The target is a type-4 uracil-DNA glycosylase: MSKQELMDELVAELRVCRRCSLWTQARNVVSGEGNLDASVVLVGEAPGRQEDIMGRPFVGAAGKLLDELLTSIKLTRAQVYITNLVKHRPPGNRDPRPDEINACSRYLDRQIIIVKPRLIITLGRHASRYILSRGKIRISGITKTRGKIYNLRLFGIPVRVATTLHPAAALYNPNYRSLVEEDFHRIRTILSEPTQPERDETLTRERNP

The starting design is a 72-residue minibinder with three helices: SDEDRLIRSSSREARRLLERVRRERLSFEEAIEILQKAQALIADAEDEASERLMRELYRRLYEYERALRAEQ

The target's site offers a largely nonpolar patch (I142, L165, A168, A169, Y172, Y176), a loop with exposed backbone (P91 to D95), and several arginines, including R49, R89, R125 and R129. All structures and binding effects described here are computed predictions, not experimental measurements.

Q: What does A43I do in the loop after the binder's second helix?

A: Predicted affinity rises sharply, and this variant becomes the parent, the design on which further changes are made. A43 only grazes target R125, whereas I43 packs against target L165 and Y176. The larger hydrophobic side chain probably anchors the loop on the nonpolar patch. The pose also shifts, and binder S10 gains a hydrogen bond to target Y176.

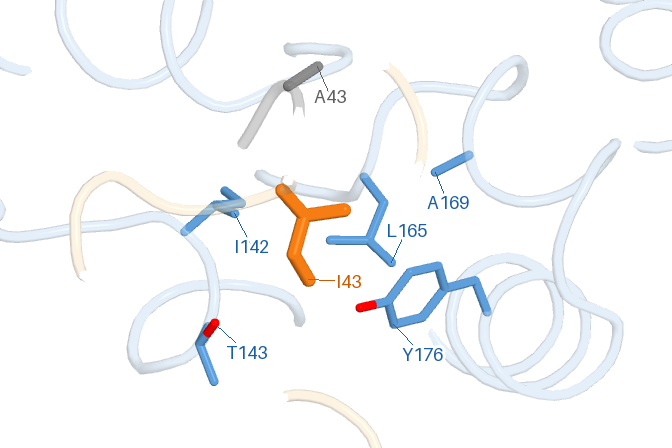
A43I near target L165 and Y176, with the old binder laid onto the new pose, the old side chain gray, the new one orange and target residues blue. Throughout, dashed lines are the polar contacts of just the one model drawn; the text follows the consensus of the predictions, so the two can differ.

Q: How does I32R+D44I, in helix 2 and the following loop, compare?

A: It is a much poorer predicted binder, so the parent stays. In the parent, I32 rests on target G92, and D44 hydrogen-bonds to target I142 and T143. An isoleucine side chain cannot form hydrogen bonds, which may matter, but the variant has no reliable pose and either change could be responsible.

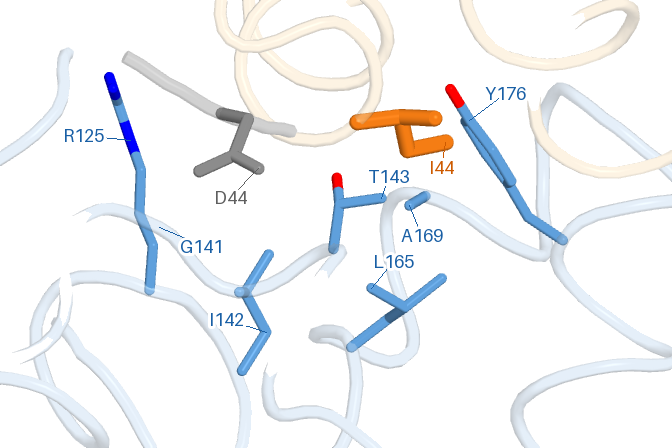
D44I overlaid on the parent's pose, near target G141, I142 and T143.

Q: What about Q36E alone, in helix 2?

A: Predicted affinity falls, and the change is set aside. Q36 hydrogen-bonds to the backbone of target G92, and glutamate lacks its amide donor. The binder adopts a different pose, where E36 forms a salt bridge with target R125 but also lies near the like-charged target E45.

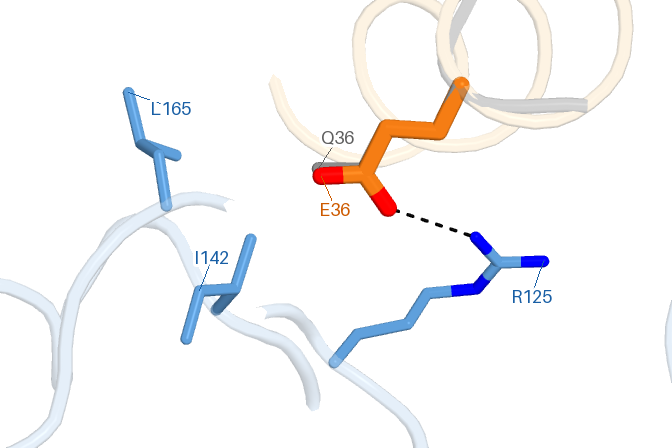
Q36E near target R125, I142 and L165, with the old binder laid onto the new pose.

Q: What follows from S10L+A45G, in helix 1 and the loop?

A: Predicted affinity falls steeply, and the parent is kept. The variant cannot be placed with confidence. Leucine lacks the hydroxyl of S10, which hydrogen-bonds to target N173 and Y176. A45 only brushes target R125, though glycine there might loosen the loop.

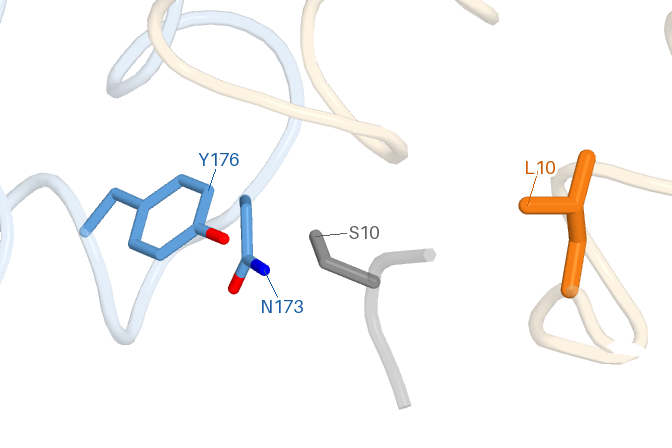
S10L overlaid on the parent's pose, beside target N173 and Y176.

Q: How does S10E+Q39R, in helices 1 and 2, fare?

A: This is a far poorer predicted binder and is dropped. Both changes alter hydrogen-bonding residues: S10 engages target N173 and Y176, and Q39 engages target N93 and D95. Longer, charged replacements may not fit, but there is no dependable pose to check.

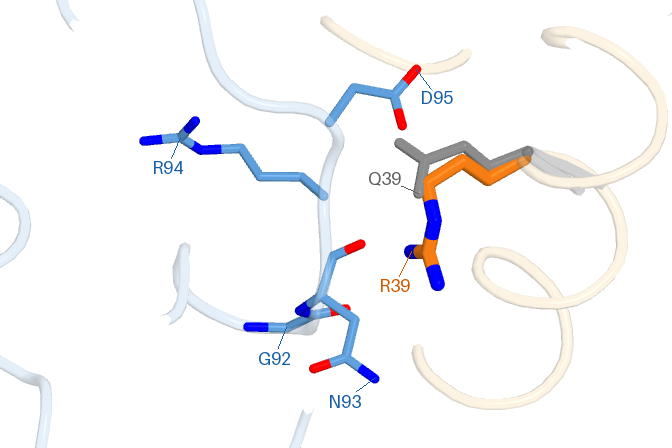
Q39R overlaid on the parent's pose, along target G92 to D95.

Q: And Q36N+E51W, in helices 2 and 3?

A: Predicted affinity falls a long way, leaving the parent in place. Asparagine may be too short to reach target G92 as Q36 does, and tryptophan cannot keep the salt bridge from E51 to target R125. No clear pose emerges to separate these explanations.

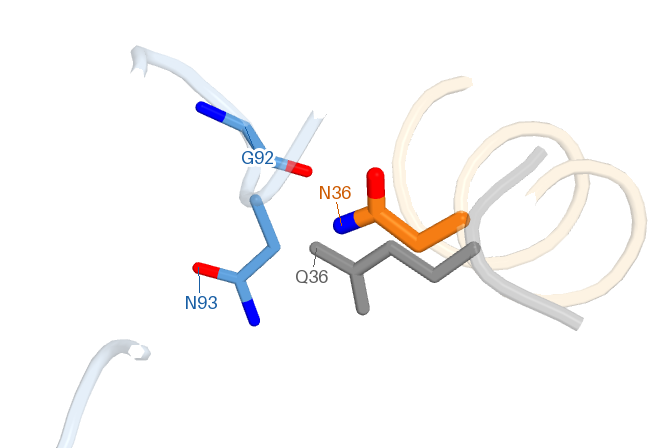
Q36N overlaid on the parent's pose, next to target G92 and N93.

Q: What happens with I7H+I43L, in helix 1 and the loop?

A: The result is a much poorer predicted binder with an uncertain pose, and it is not kept. In the parent, I7 touches target T143, and I43 sits against target L165 and Y176. Histidine is more polar and leucine branches differently, so either could disturb the packing.

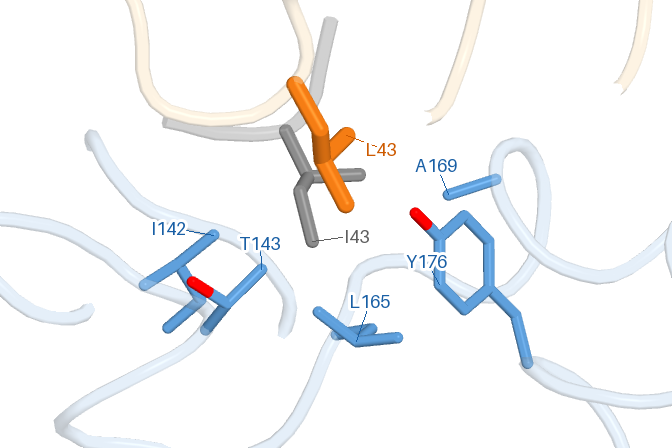
I43L with target I142, T143, L165, A169 and Y176.

Q: What if Q36E is paired with a change in helix 3, as Q36E+L61T?

A: Predicted affinity rises, making this the new parent. E36 trades glutamine's hydrogen bond to target G92 for one to target N93 and a salt bridge with target R49. L61 has no steady contact, while T61 packs against target G92. Since Q36E alone lowers predicted affinity in the same parent, L61T makes the difference here, perhaps by letting the glutamate settle beside a suitable arginine. Its effect without E36 is untested.

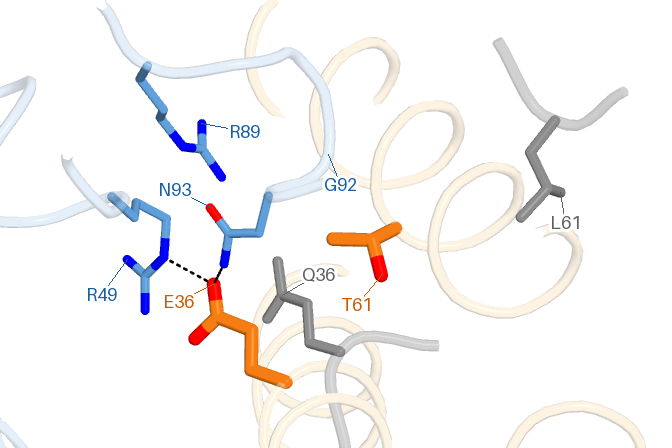
Q36E+L61T with target R49, R89, G92 and N93.

Q: What is the effect of E3D, early in helix 1?

A: It gives a poorer predicted binder, so E3 stays. E3 lies against target T143, whereas D3, in a different pose, forms salt bridges with target R49 and R89. These apparently do not make up for leaving the parent's arrangement.

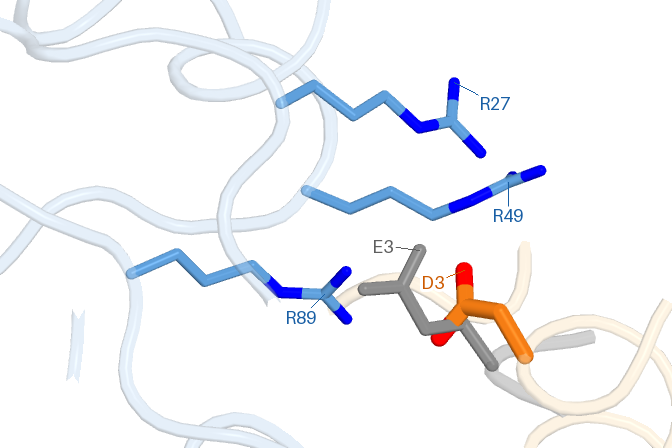
E3D near target R27, R49 and R89, with the old binder laid onto the new pose.

Q: Where does K37L+Y58R, in helices 2 and 3, lead?

A: Predicted affinity falls, and neither change is kept. L37 packs against target Y172 just as K37 does. R58, like Y58, lies along target N93 and R94, and it replaces a hydrogen bond to target D95 with a salt bridge. These contacts do not readily explain the decline.

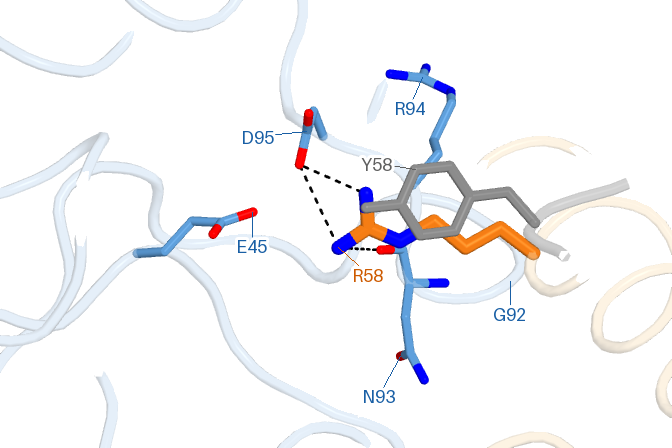
Y58R with target E45 and G92 to D95.

Q: How about L6K+Y62M, in helices 1 and 3?

A: A far poorer predicted binder results, and the parent stands. Lysine puts a charge where L6 packs against target N175 and Y176. Methionine removes the ring and hydroxyl of Y62, which rests on target P91 and hydrogen-bonds to target Q25. Both are plausible costs, though the variant's pose is unresolved.

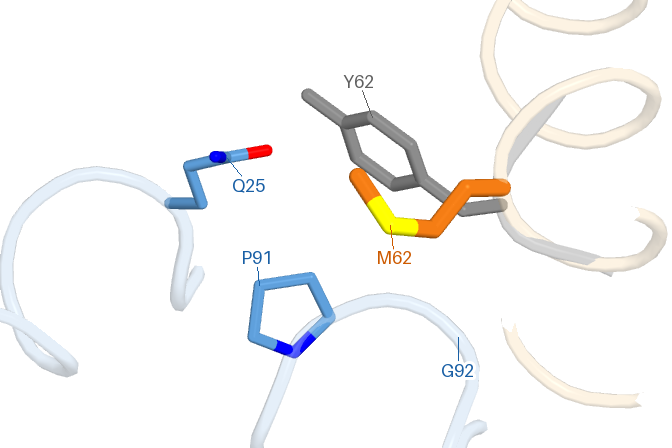
Y62M overlaid on the parent's pose, near target Q25, P91 and G92.

Q: What do two loop changes, I43V+D47S, bring?

A: Predicted affinity falls sharply, so both are discarded. V43 keeps target Y176 and touches target T143 but no longer reaches target L165, and binder Y62 loses its hold on target Q25. Neither D47 nor S47 makes a steady contact. The smaller valine is a likely cause, although serine could affect the loop's shape.

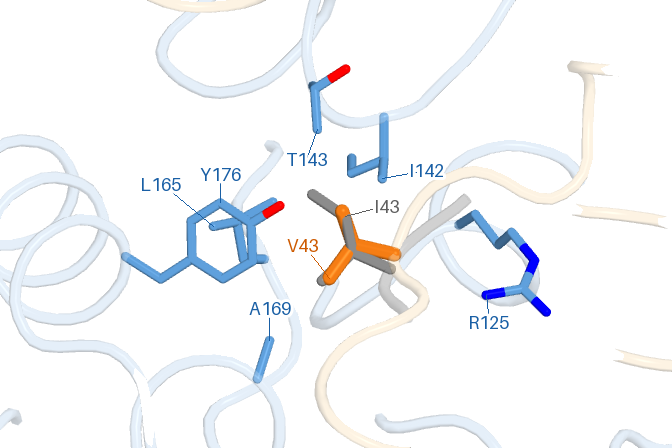
I43V with target T143, L165 and Y176.

Q: How does S10V+R69E, in helices 1 and 3, turn out?

A: It is a much poorer predicted binder, lacks a trustworthy pose and goes no further. R69 sits near target R27 and R89, so reversing its charge looks attractive. Valine, however, cannot make serine's side-chain hydrogen bonds near target N173 and Y176, which may outweigh any benefit.

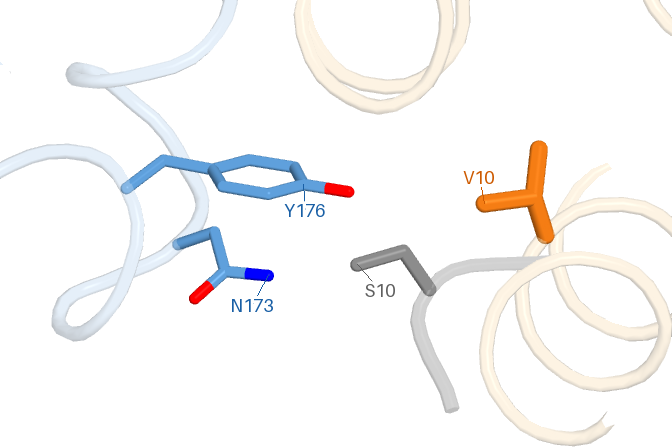
S10V overlaid on the parent's pose, beside target N173 and Y176.

Q: What comes of lengthening acidic residues in helix 1 and the loop, with D2E+D44E?

A: Predicted affinity falls greatly, and the parent is retained. D2 has no lasting contact, while D44 hydrogen-bonds to target I142 and T143. An extra methylene could spoil that close fit, though no convincing pose is available to show it.

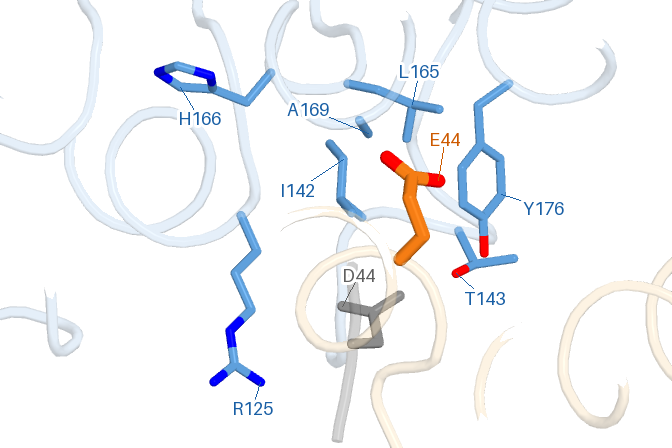
D44E overlaid on the parent's pose, near target R125, I142, T143 and H166.

Q: And D2E+M54K, in helices 1 and 3?

A: This variant is a better predicted binder and becomes the parent. Position 2 still makes no steady contact. M54 only skims target D95 and R125, and K54 sits near the like-charged R125, so the direct contacts do not explain the gain. Binder E46 does acquire a salt bridge with target R125, which may help, but neither change can be credited alone.

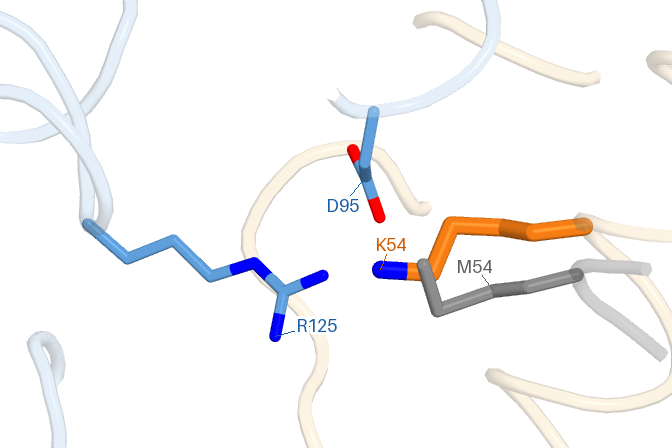
M54K with target D95 and R125.

The best design overall carries D2E+Q36E+A43I+M54K+L61T and is a far better predicted binder than the start: SEEDRLIRSSSREARRLLERVRRERLSFEEAIEILEKAQALIIDAEDEASERLKRELYRRTYEYERALRAEQ

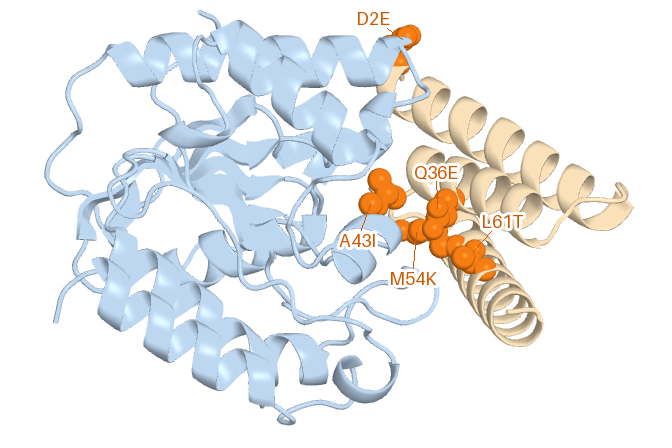
The final complex, with the target pale blue, the binder pale orange and side chains that differ from the start as orange spheres.

Against this target, the predictions most clearly favor isoleucine at binder position 43, on the nonpolar patch, where it contacts target H166, A168 and A169 in the final model. Binder L6, K37, A40 and L41 extend the packing over target Y172 and Y176. Short hydrogen-bonding residues appear preferred at binder S10 and D44, although every replacement there comes with a second change.

The favored design also sets acidic side chains against the target's arginines: E36 with R49 and R89, E46 and E51 with R125, and E65 with R89. E36 is favored only alongside the small T61, which joins binder Q39, Y58 and Y62 along the target's P91 to D95 loop. The predictions argue against enlarging binder S10 or D44, reshaping I43, replacing those two tyrosines, or accepting a new salt bridge at the price of the overall pose.